# A nanobody against a molybdopterin synthase sulfur carrier subunit

The surface covered by this nanobody ran from a mostly hydrophobic patch of strands and loops out to the target's C-terminal tail. The target was the molybdopterin synthase sulfur carrier subunit from Bacteroidota. Nothing here was measured: the structures were predicted, and every statement about binding was inferred from them.

Target sequence: MIIKVLLFGVLAEKAGKEELKIENISSLDELNKHINDKYPSFKNIQFRFSVNRILISGNKKLKEGDEVAMLPPFAGG

Starting nanobody: QVQLQESGGGLVQAGGSLRLSCAASGTIVSSLDVGWYRQAPGKERELVAGIFSGGVTIYADSVKSRFTISRDNAKNTVYLQMNSLKPEDTAVYYCAANRVFSSGEEYWGQGTQVTVSS

Residues are numbered sequentially along each chain, without an antibody numbering scheme. At the start, binder D33, Y37, L47, F52, I58 and N98 surrounded the target's F74. CDR2 lay along target residues 53 to 55, while CDR3 and the framework held the tail at target A75 and G76. Each trial mutated the parent, meaning the best design up to that point.

## CDR2 and the pocket around target F74

Trial 1, T57->P + N98->Q, left computed binding about where it was. In CDR2, T57 had only grazed target R53, while N98 in CDR3 had packed on target F74 and hydrogen-bonded to the backbone of A75. Proline restricts the backbone and glutamine extends the amide's reach, but the variant could not be placed reliably enough to judge either effect.

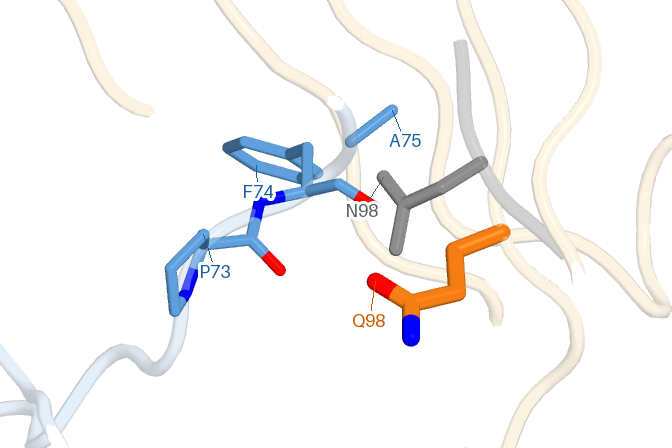
N98->Q beside target P73, F74 and A75, with the old side chain gray, the new one orange and target residues blue. Each close-up shows one of several predicted models, with close polar atoms joined by dashes; only those that persist from model to model count as bonds in the text.

Trial 2 made Y59->V in CDR2 and scored level with the parent. Y59 had formed backbone-to-backbone hydrogen bonds with target R53 and L55. Such bonds need no particular side chain, which may explain the tolerance, although the variant's pose was uncertain.

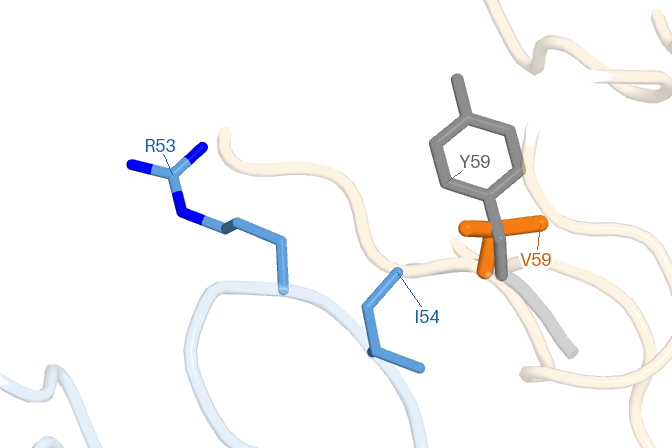
Y59->V with target R53 and I54.

With V56->D, trial 3 gave a poorer predicted binder. This CDR2 valine had rested against the ring of target F8. No dependable pose emerged, but a carboxylate is costly to strip of water and would probably suit that aromatic neighbor badly.

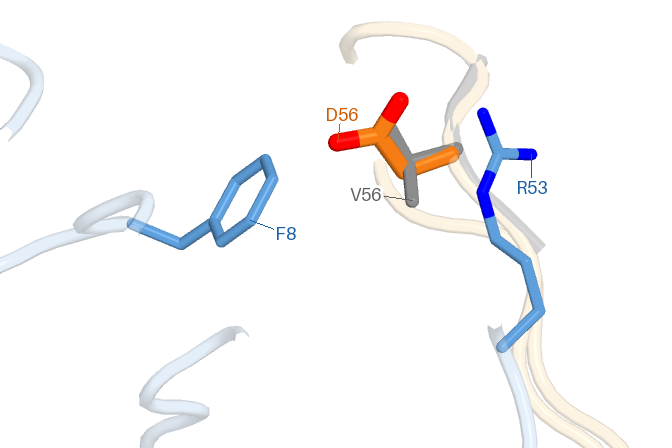
V56->D, overlaid on the parent's pose, near target F8 and R53.

In trial 4, G50->N + A97->Y, computed binding went down. G50 in CDR2 had lain at the margin of target F74, and A97 in CDR3 at the margin of target A75. Both replacements added bulk and may have caused crowding, but the complex was unresolved and neither could be blamed alone.

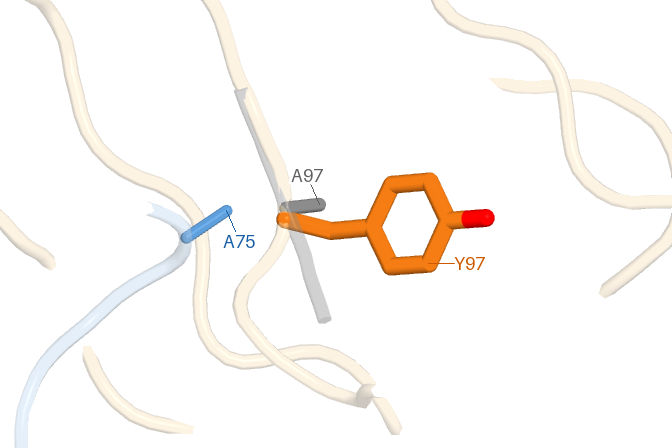
A97->Y, superimposed on the parent's pose, with target A75.

Trial 5 tested G50->Q by itself and scored below the parent. Its binding geometry was again unclear. Since both amides tried here accompanied a decline, glycine's lack of a side chain may have been what left room for target F74.

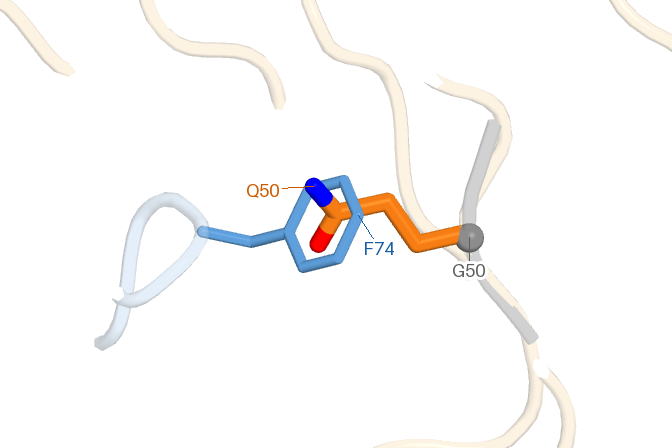
G50->Q, laid onto the parent's pose, beside target F74.

D33->Y, in trial 6, made a poorer predicted binder. This CDR1 aspartate had packed against target F74. A tyrosine could in principle stack with phenylalanine, but the site may have been too tight for another ring; the prediction was too uncertain to tell.

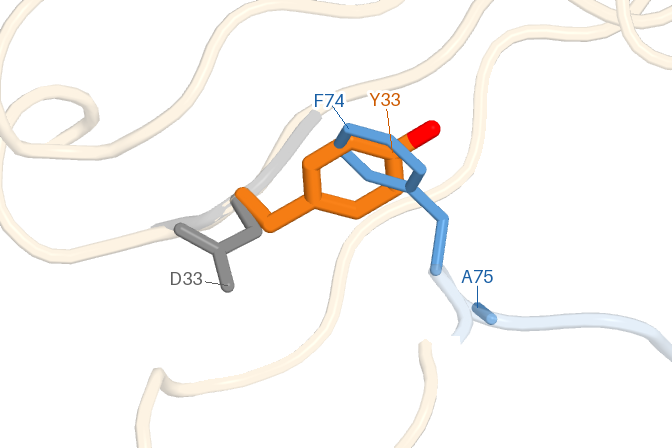
D33->Y, overlaid on the parent's pose, with target F74 and A75.

Trial 7 combined I28->S + N98->S, and computed binding fell. I28 in CDR1 had made no lasting contact with the target. Serine at 98 may have been too short to replace asparagine against target F74 and A75, but with no trustworthy pose, an indirect effect through CDR1 was also possible.

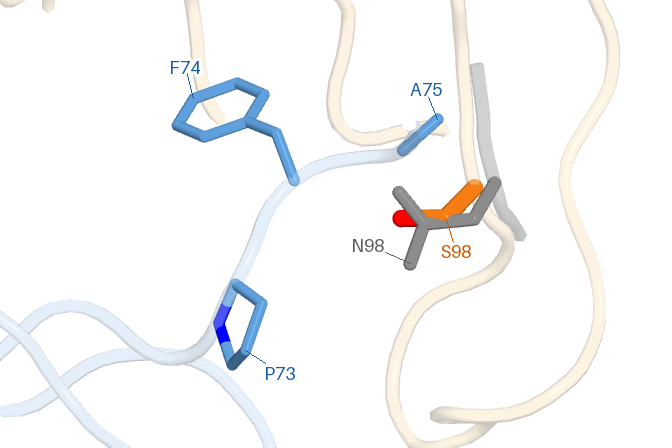
N98->S near target P73, F74 and A75.

Trial 8, D33->F + I58->W, scored below the parent. D33 had touched target F74, and I58 in CDR2 had nestled among target L55, L71 and F74. Two large rings may have overfilled this region. That would agree with the tyrosine result at 33, though the variant had no settled placement and the two effects could not be separated.

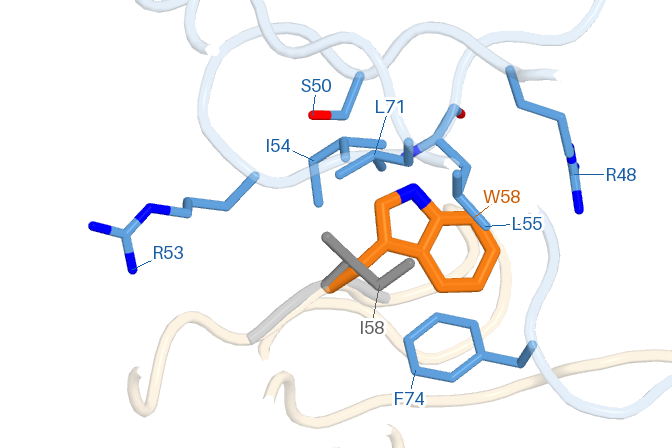
I58->W, laid onto the parent's pose, among target R48, S50, R53, I54, L55, L71 and F74.

## Along the CDR2 strand and the edge of CDR3

T57->Y in trial 9 made no clear difference to computed binding. Tyrosine packed on target R53, which threonine had only brushed, as suits a ring meeting arginine's flat guanidinium group. However, binder I58 lost its contact with target F74, so the gain and loss may have cancelled.

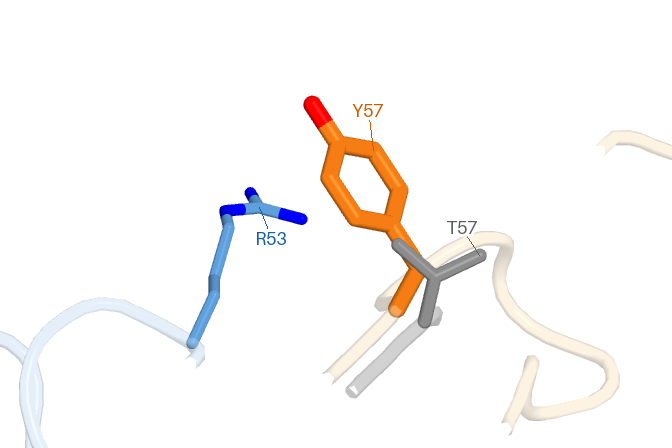
T57->Y next to target R53.

Trial 10, A96->V, was an equally good predicted binder. This alanine at the base of CDR3 had scarcely reached target A75. A slightly larger hydrophobic side chain seemed tolerable there, though its contacts could not be read with confidence.

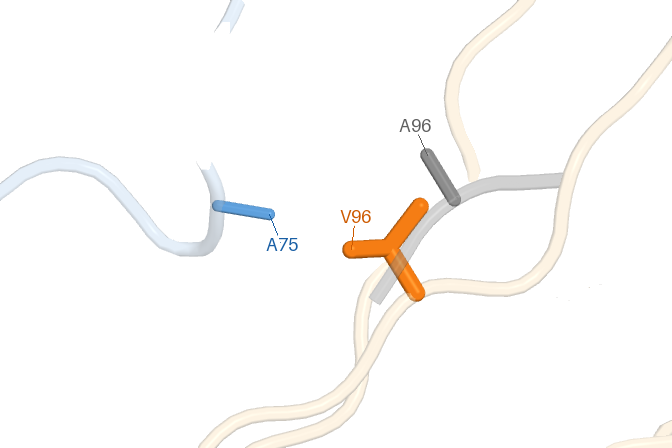
A96->V with target A75.

After F101->V in trial 11, computed binding held steady. Both the old and new CDR3 side chains only skimmed target E13. The phenyl ring had apparently contributed little beside this charged helix residue.

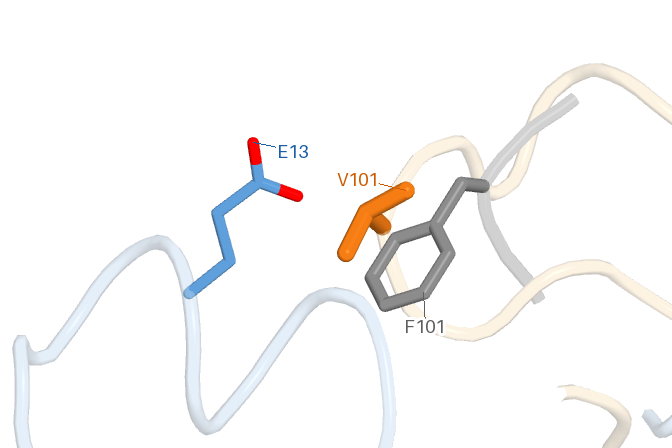
F101->V near target E13.

Trial 12 introduced Y59->F and scored about the same as the parent. The pose was uncertain, so survival of the bonds to target R53 and L55 could not be confirmed. Still, both phenylalanine and valine were tolerated, as expected of a position that works through its backbone.

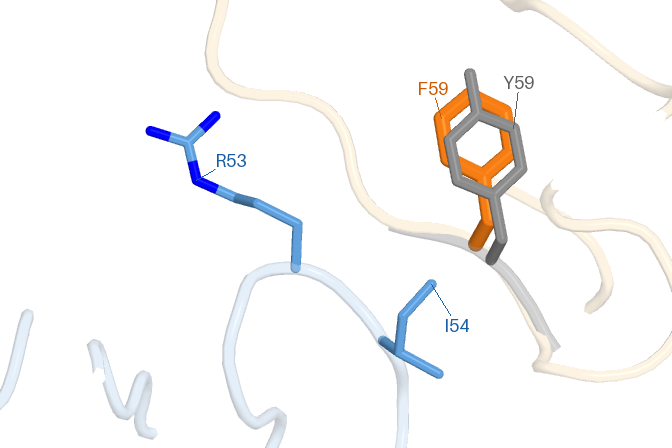
Y59->F with target R53 and I54.

In trial 13, I58->L, computed binding went down. Leucine matches isoleucine in size and hydrophobicity but branches one carbon farther out. The fit against target L55, L71 and F74 may therefore have depended on shape, although no reliable structure showed this. The starting design remained the parent.

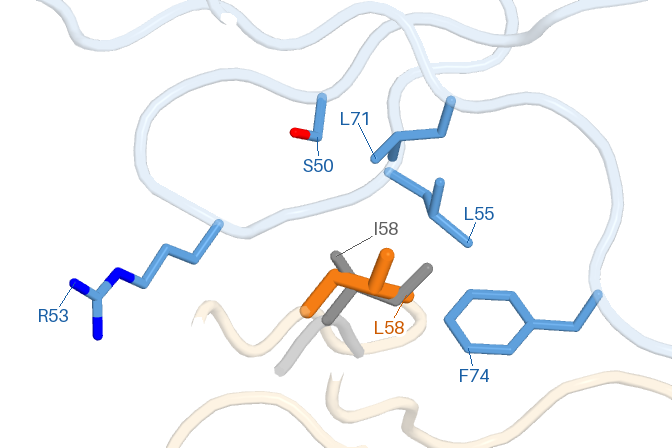
I58->L among target S50, R53, L55, L71 and F74.

## CDR3 and the CDR2 turn

Trial 14, N98->R + F101->G, gave a better predicted binder and became the parent. In place of asparagine's packing on target F74 and bond to A75, R98 hydrogen-bonded to the backbone of target P73 and paired its own backbone with that of F74. Arginine is a long hydrogen-bond donor, well suited to exposed carbonyls. G101 still only skimmed target E13, but glycine may have let the loop rearrange, so the gain belonged to the pair.

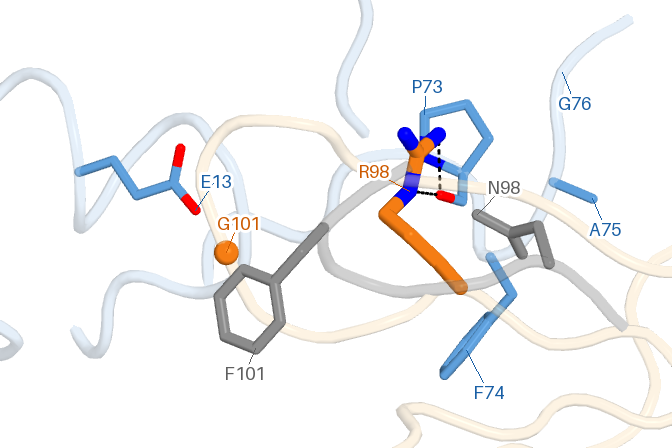
N98->R + F101->G with target E13, P73, F74, A75 and G76.

With G54->R in trial 15, computed binding went up, and the mutation was carried forward. The glycine in the CDR2 turn had had no persistent partner. Arginine packed on target F8 and E18, hydrogen-bonded to the backbones of L7 and E18, and formed a salt bridge with E18. Its length and charged tip probably helped by engaging a patch that glycine could not reach.

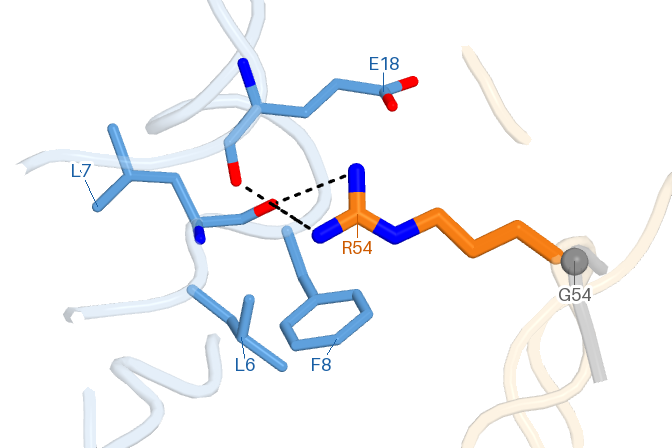
G54->R with target L6, L7, F8 and E18.

Trial 16, S31->G + R98->N, scored on a par with the parent. Position 31 in CDR1 stayed clear of the target either way. The restored asparagine only grazed target P73 and F74, losing the hydrogen bonds of R98. The contacts did not explain why this cost so little, and the result cautioned against crediting arginine alone for trial 14.

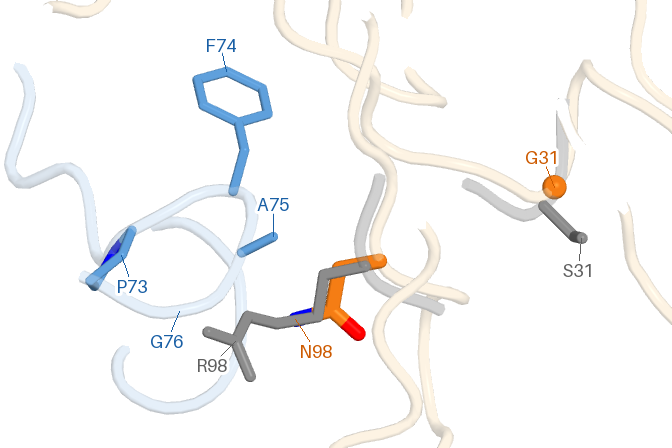
R98->N + S31->G, with target P73, F74, A75 and G76.

I51->V in trial 17 left computed binding essentially unchanged. Either side chain at this CDR2 position lay only at the fringe of target F74. The salt bridge between binder R54 and target E18 disappeared, suggesting that packing and backbone bonds supplied much of that arginine's value.

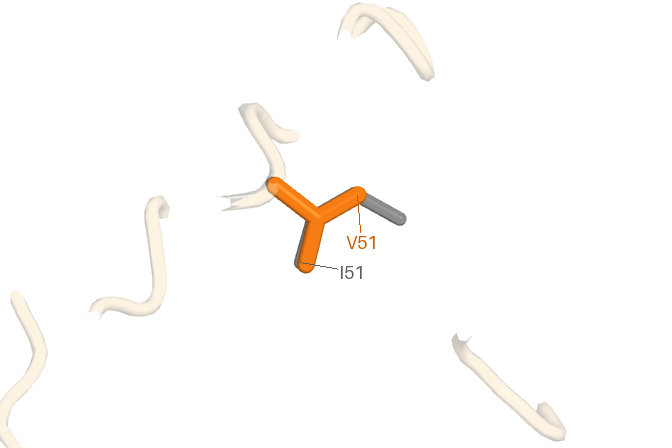
I51->V, with no target residue close enough to be drawn.

## The hydrophobic patch and the target's tail

Trial 18, I58->L + E106->H, was a far poorer predicted binder. Leucine kept the isoleucine's contacts with target R53, L55, L71 and F74. In CDR3, histidine still packed on target A75 but lost glutamate's hydrogen bond to the G76 backbone, and binder R98 lost its bond to target P73. A rigid ring may have disturbed the hold on the tail, but I58->L had already been unfavorable alone, so histidine could not take all the blame.

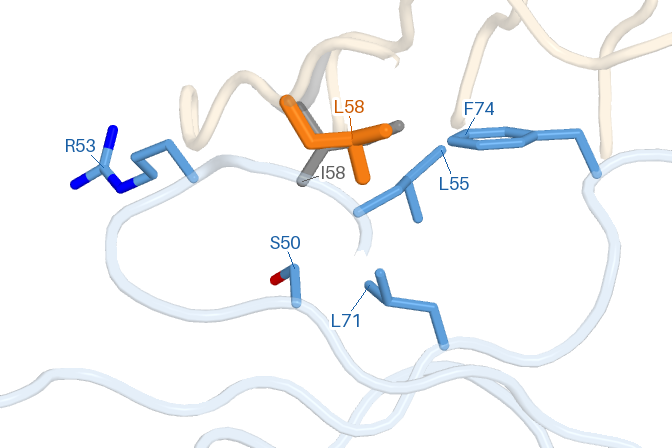
I58->L with target S50, R53, L55, L71 and F74.

In trial 19, E106->S scored above the parent and was kept. Serine preserved both the packing on target A75 and the hydrogen bond to the G76 backbone. Binder R98 also gained packing on A75, and framework W108 gained a bond to the G76 backbone. A small, neutral hydroxyl probably let the tail settle closer, and removing a negative charge near the target's C-terminus may also have helped.

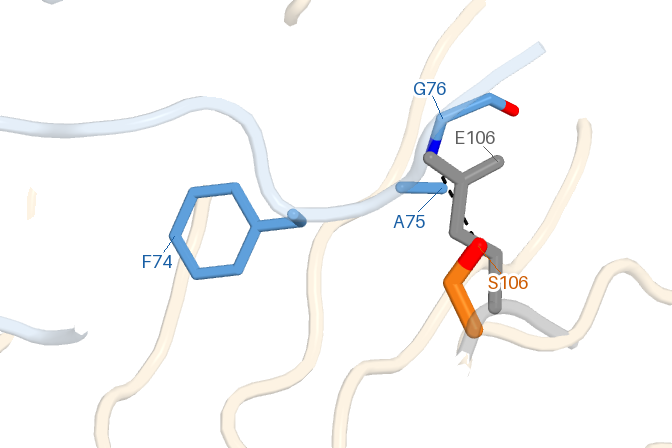
E106->S beside target F74, A75 and G76.

## The interface as a whole

The best design came from trial 19 and carried G54->R + N98->R + F101->G + E106->S. It was a far better predicted binder than the start, and its interface was modelled with confidence.

Final nanobody: QVQLQESGGGLVQAGGSLRLSCAASGTIVSSLDVGWYRQAPGKERELVAGIFSRGVTIYADSVKSRFTISRDNAKNTVYLQMNSLKPEDTAVYYCAARRVGSSGESYWGQGTQVTVSS

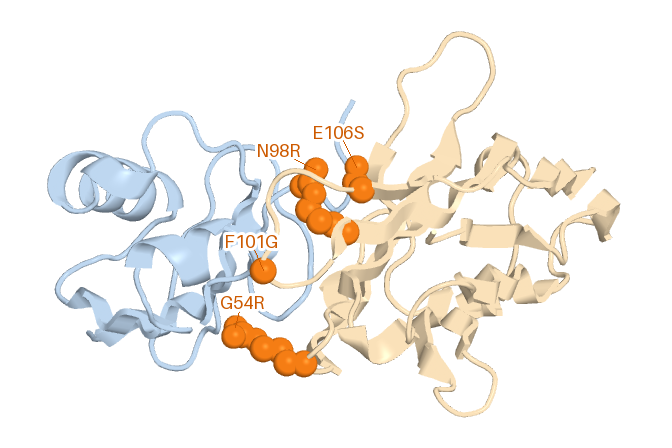
The final complex, with the target pale blue, the binder pale orange and side chains that differ from the start as orange spheres.

The predictions favored a close-fitting pocket for target F74, lined by binder D33, Y37, L47, F52 and R98, with glycine retained at 50. Beside it, they favored hydrophobic side chains: V56 against target F8, and isoleucine at 58 against target L55 and L71. Binder 59 paired with target R53 and L55 through its backbone and tolerated other side chains, while framework D61 and K64 rested on target I54.

Around this core, the models favored hydrogen bonds to the target's exposed backbone. That meant a long arginine at 54 reaching target L7 and E18, and a small serine at 106 joining W108 at target G76. R98 and G101 were favored as a pair, and in the final model binder S102 and S103 met target E13 and V10.

The changes to avoid, by these predictions, were aromatic rings at 33, amides at 50, aspartate at 56 and leucine at 58. Tryptophan at 58, tyrosine at 97, serine at 28 or 98, and histidine at 106 were also suspect, though each appeared only alongside another mutation.